Student: How does a nanobody grip a site where acidic and basic side chains are mixed with aromatic and aliphatic ones? That is the problem posed by this N-acetyltransferase domain-containing protein.

The target sequence is: MNIRQVDEAIRLIPYYRNDAVSLAWYQDIEICRQVDNQEEPYDLDQLHRMYDYLCAHGQCYYIEYQGSLVGDVSLCEDGEVAIVIGKNYQNQGIGRRCIQAMIQLATEQALPAVKARIYRFNHRSRHLFESLGFIKIAEEWYQLDLPS

The starting nanobody, numbered sequentially rather than by an antibody scheme, is: EVQLVESGGGVVQPGGSLRLSCAASGFTFSNYAMHWVRQAPGKGPEWVSSIYAIGRYPLYADSVKGRFTISRDNSKNTLYLQMNSLRPEDTALYYCARTERRPWDFGPGGGNFDYSSQGTLVTVSS

Here is the predicted structure of the unmutated complex.
């Protein structure tokens, strides 16, 4: 897996163990609720299980914004995309640009579609993904068909 | 409405084999991890096996590793459990279940299952 340059401010860095930085994002209860429907912060075992799963089933990246790691984004081999951005970096267009990069990656892999699980209370992600052309295909599931 | 309907239970001699099926409807089966759980007479539920939505990396309880094989056919919305080398202690009501949690949040100790089937009885005796 190689570094992916998204634009002048954003790089996607292949996952490597960096618990001090990454665990901090998952101490925010609202992030855990929005992403995982969980009322507790992640502990280290849960964090490692998540990254182990994402790396085993696809590509997982840290988001580097202006030199700082600010979140993670992943694309699974079945087309599922997921993203977490640290609270202080939300609502700055970073998420949109990273999801667009995952759509590009999925196209390079000849995937027929990308999909995301977005819980009904996660209005911010729903609006973001809808703005990129994702369509609700089932309860909690949004999909963007890719050109073949 | 979500429905899970299992079949394939029955009576078999020790060392025998059975194949359980679980037909799913009312949801996008290919997006969910699926599980087999069993409950022996007079005992609580015991997690048996799980398989991710992608259909790779099955997980098994230690008591069934090497004897049971979980699989799924997403084109048929069907989950399977192939049970070989059956023992009397495998006698139980077997049911399939779905979880709404992320794939990395399930395994031994059970998950939060939002739907489960009624169960099919497997009896291993001579």

Tutor: Each mutation is judged against the reference, meaning the best design so far. Every structure and binding outcome here comes from computation, not experiment.

Student: Does the Y52R candidate show enhanced predicted affinity over the starting design?

Tutor: No, diminished. The binder's Tyr52 rests against Tyr53 and His57 on a target helix. With arginine there is no reliable pose, so losing the aromatic packing is only a plausible cause.

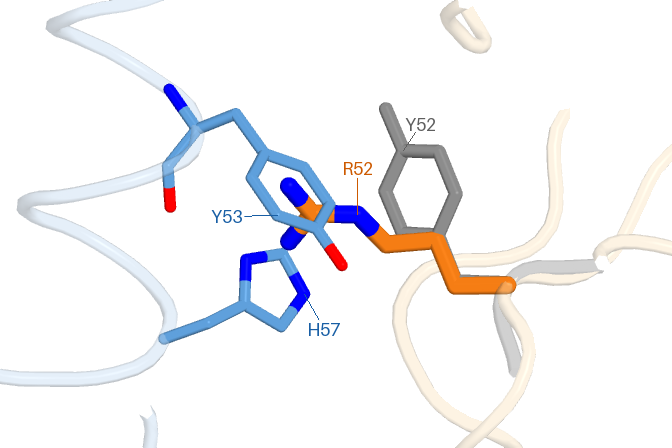
Y52R is overlaid on the reference pose beside target Tyr53 and His57, with the old side chain gray, the new one orange and target residues blue. Each close-up shows one of several predicted models, with close polar atoms joined by dashes; the description keeps to bonds found in a majority of the models.

Student: I'm deciding whether to order P103L. Is it expected to bind better or worse?

Tutor: Worse; predicted binding drops. The binder's Pro103 lies against target Tyr53. The leucine candidate cannot be placed with confidence, but proline restricts the backbone, so it may hold this loop in a useful shape.

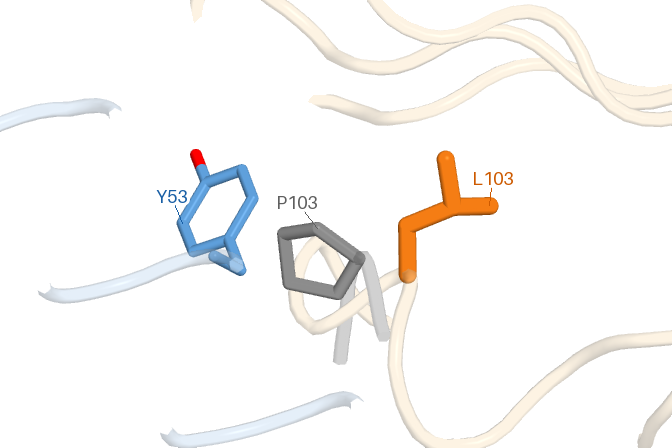
P103L is shown with target Tyr53.

Student: Does D105F raise, lower or preserve binding?

Tutor: It raises predicted binding. The binder's Asp105 hydrogen-bonds to target Gln46 but sits near another negative charge, target Asp36. Phenylalanine instead fits against the target's Asp36, Gln38, Tyr42 and Gln46, and binder Trp104 gains a backbone hydrogen bond to Gln46. Relief of repulsion and added packing probably both help. This candidate becomes the reference.

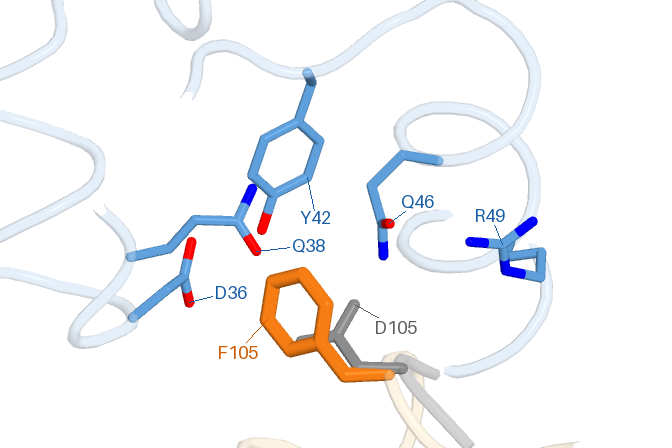
D105F is shown with target Asp36, Gln38, Tyr42, Gln46 and Arg49.

Student: Does R56H reduce the binder's hold on the target?

Tutor: No, the modelled hold is about the same. The binder's Arg56 forms a salt bridge with target Glu77, whereas histidine finds no lasting contact. The bridge seems to contribute little, perhaps because water competes for both charges. The reference keeps arginine.

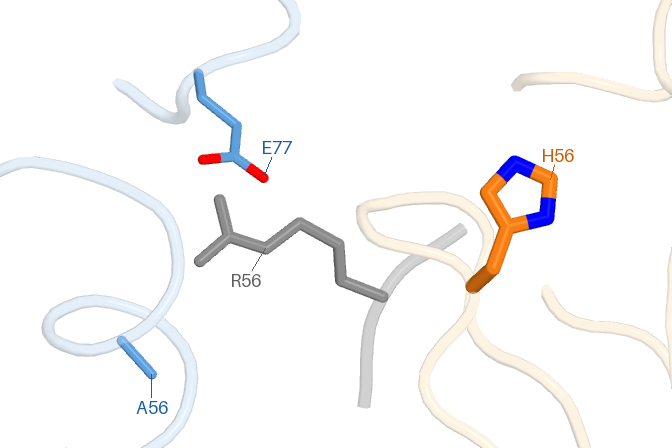
R56H is shown with target Ala56 and Glu77.

Student: Does T28L enhance affinity over the reference?

Tutor: Yes, predicted affinity is enhanced. The binder's Thr28 only grazes target Ala138, while leucine settles against Ile137, Ala138 and Trp141 on the target's strands. A longer, nonpolar side chain appears to suit this hydrophobic patch. T28L joins D105F in the reference.

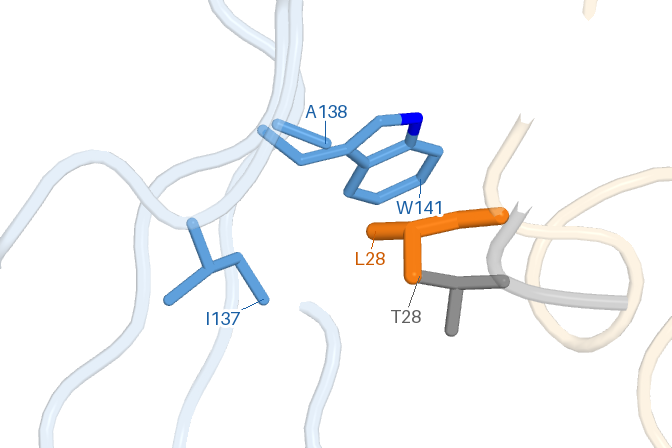
T28L is shown with target Ile137, Ala138 and Trp141.

Student: If I order W104D, should I expect better or worse binding?

Tutor: Worse; computed binding drops. The binder's Trp104 hydrogen-bonds to target Tyr42 and nestles among that residue, Arg49, Met50, Tyr53 and Leu54. Aspartate retains packing only with Met50 and Tyr53, and brings negative charge near target Asp36. Binder Pro103 also loses its contact with Tyr53. Lost surface and repulsion are both likely costs.

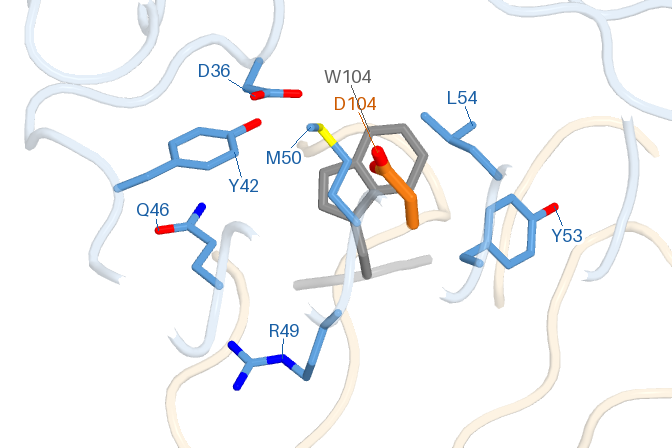
W104D is shown with target residues including Asp36, Tyr42, Met50, Tyr53 and Leu54.

Student: Tell me whether R102Y raises, lowers or preserves binding.

Tutor: It lowers predicted binding. The binder's Arg102 forms salt bridges with target Asp36 and Glu80 and a hydrogen bond to the backbone of target Val35. Tyrosine hydrogen-bonds to Glu80 and leans on it and target Arg117, but gives up the salt bridges and the Val35 bond. This acidic spot seems to prefer a positive partner.

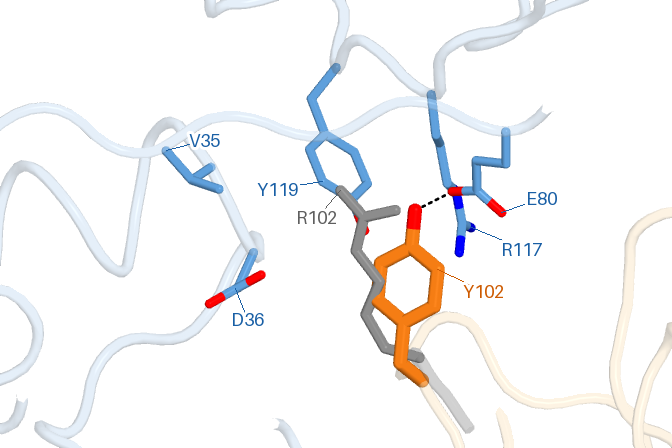
R102Y is shown with target Val35, Asp36, Glu80, Arg117 and Tyr119.

Student: Does F105Y loosen the hold?

Tutor: No, the predicted hold is essentially unaffected. Tyrosine keeps the ring's contacts with target Asp36, Gln38, Tyr42 and Gln46 and adds a hydrogen bond to Asp36. That bond may merely repay the cost of taking the hydroxyl out of water. Phe105 stays in the reference.

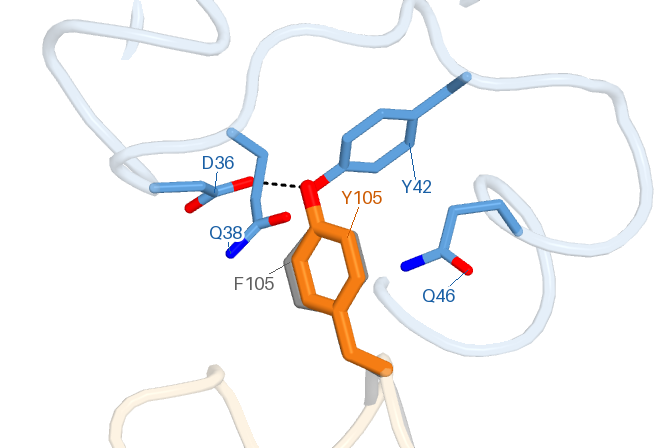
F105Y is shown with target Asp36, Gln38, Tyr42 and Gln46.

Student: Does the I54T candidate show enhanced affinity?

Tutor: Yes, computed affinity is enhanced. The binder's Ile54 touches target His57, Glu77 and Asp78, polar company for a hydrocarbon. Threonine stays against both acids and hydrogen-bonds to His57, which probably suits this spot better. Elsewhere, binder Tyr57 gains packing with target Ala56 and loses a hydrogen bond to Glu77. I54T is carried into the reference.

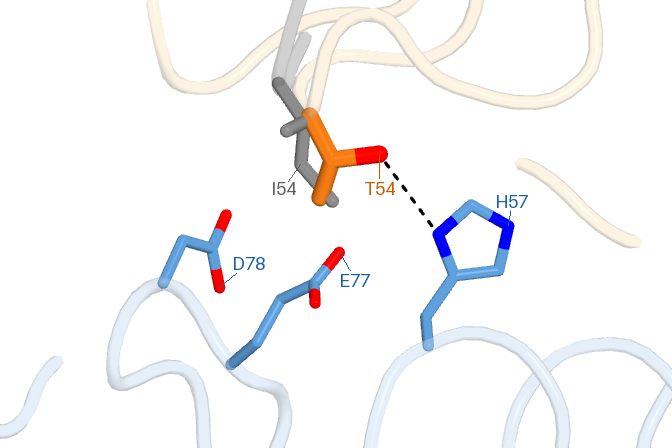
I54T is shown with target His57, Glu77 and Asp78.

Student: I'm considering ordering W104R. Does it bind better or worse than the reference?

Tutor: Far worse; predicted binding drops sharply. Tryptophan's hydrogen bond to target Tyr42 and its packing with Met50, Tyr53 and Leu54 disappear, and arginine merely brushes target Arg49. The binder's Phe105 also loses contact with target Gln38 and Gln46. A long, charged side chain appears unable to replace the broad ring on this largely nonpolar surface.

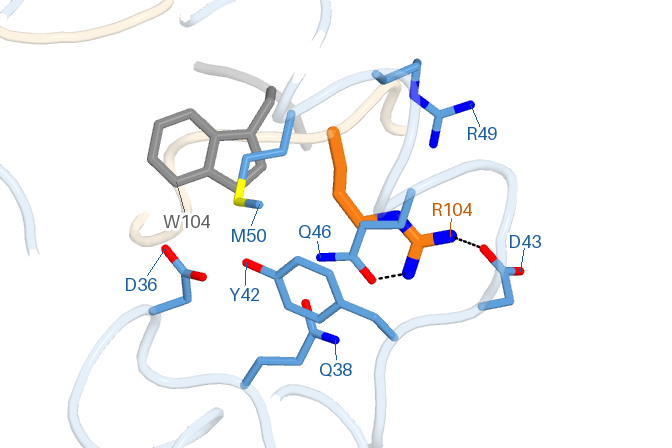
W104R is shown with target residues including Gln38, Tyr42, Gln46, Arg49 and Met50.

Student: Is binding raised, lowered or preserved by N31Y?

Tutor: Lowered, in the prediction. The binder's Asn31 hydrogen-bonds to target Lys115 and lies against it and target Trp141. Tyrosine keeps that packing, reaches target Ile137 and hydrogen-bonds to target Gln143, but drops the bond to Lys115. That loss may outweigh the additions, though the contacts do not settle it.

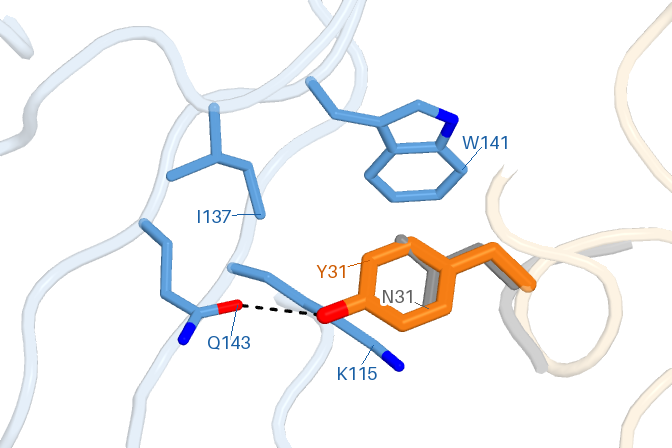
N31Y is shown with target Lys115, Ile137, Trp141 and Gln143.

Student: Does W104T reduce how well the binder holds on?

Tutor: Yes, the modelled hold is greatly reduced. Threonine still touches target Met50, Tyr53 and Leu54, but lacks the hydrogen bond to Tyr42. The binder's Arg102 also loses its links to target Val35 and Glu80. Taken with the aspartate and arginine candidates, this suggests that the large indole both fills the site and supports the surrounding loop.

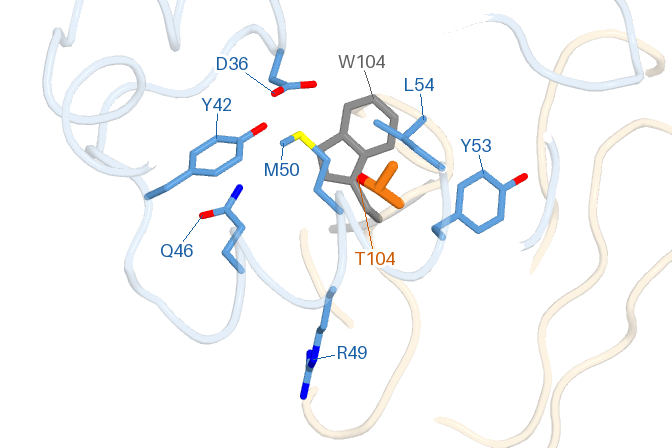
W104T is shown with target residues including Tyr42, Met50, Tyr53 and Leu54.

Student: Is affinity enhanced by N31R?

Tutor: No, predicted affinity is greatly diminished. Arginine still lies against target Lys115 and Trp141 and gains a salt bridge with target Asp78, but it replaces the hydrogen bond to Lys115 with a nearby like charge. Both mutations at this position lose that bond, and repulsion may explain why arginine fares worse than tyrosine.

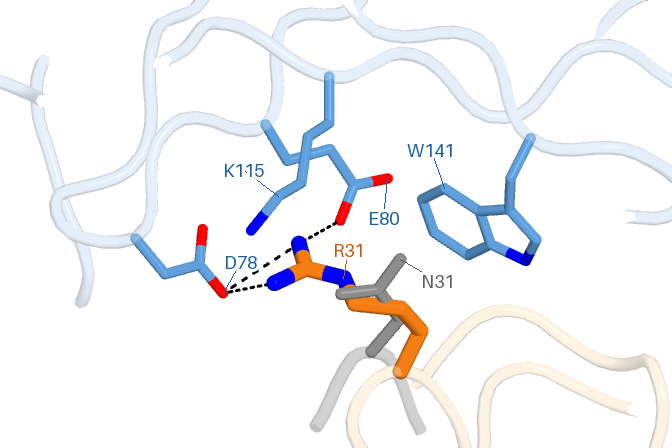
N31R is shown with target Asp78, Glu80, Lys115 and Trp141.

Student: Would ordering P103M give me a better or worse binder?

Tutor: Far worse; computed binding falls steeply. Methionine touches target Tyr53 as proline does, so that contact does not explain the result. Nearby, binder Arg102 loses packing with target Asp36 and binder Trp104 loses its backbone hydrogen bond to target Gln46, although binder Arg101 gains a bond to the backbone of target Asn37. As with leucine, the loop may miss proline's rigidity.

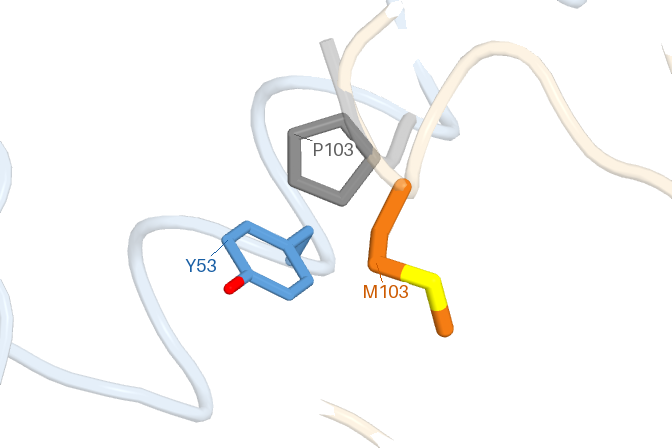
P103M is shown with target Tyr53.

Student: On the current reference, does Y52R raise, lower or preserve binding?

Tutor: It lowers predicted binding by a wide margin. Here arginine lies against target Tyr53 and His57, as tyrosine does, and even hydrogen-bonds to His57. However, binder Thr54 loses contact with target Asp78, and binder Tyr57 with target Ala56. The aromatic ring may fit this helix better and help position its neighbours.

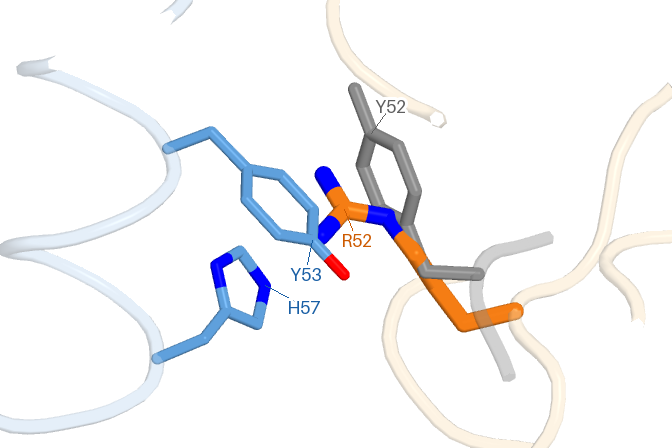
Y52R is shown with target Tyr53 and His57.

Student: Which candidate is best overall?

Tutor: The one carrying T28L/I54T/D105F. It is predicted to bind far better than the start, and its interface is modelled with confidence.

Its sequence is: EVQLVESGGGVVQPGGSLRLSCAASGFLFSNYAMHWVRQAPGKGPEWVSSIYATGRYPLYADSVKGRFTISRDNSKNTLYLQMNSLRPEDTALYYCARTERRPWFFGPGGGNFDYSSQGTLVTVSS

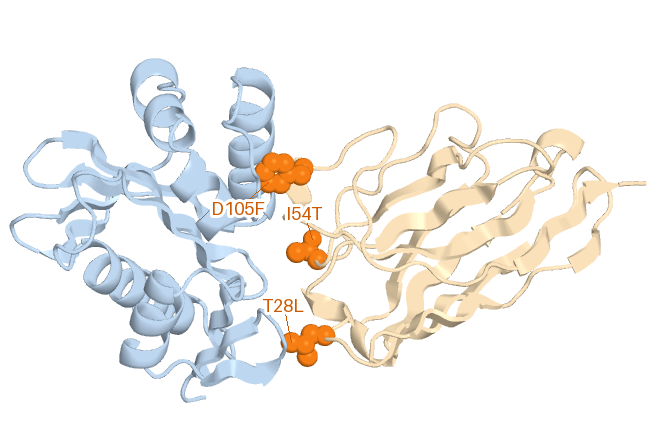
The final complex shows the target in pale blue and the binder in pale orange, with the T28L/I54T/D105F side chains as orange spheres.

Student: So what does this target want from a binder?

Tutor: The predictions favor an interface built around binder positions 102 to 105: arginine for the target's Asp36 and Glu80, proline probably for loop shape, tryptophan for the helical surface around target Met50, and an uncharged aromatic ring, with phenylalanine and tyrosine comparable.

Elsewhere on the binder, they favor hydrophobic Leu28 on the strand patch, compact, neutral Asn31 bonding to target Lys115, aromatic Tyr52 against the helix, and small, polar Thr54 beside target His57. Position 56 tolerates histidine in place of arginine.

They disfavor negative charge near target Asp36, positive charge near target Lys115, and every tested replacement of binder Asn31, Tyr52, Arg102, Pro103 or Trp104. An added hydrogen bond or salt bridge does not by itself improve predicted binding, so weigh each against what the old side chain provides.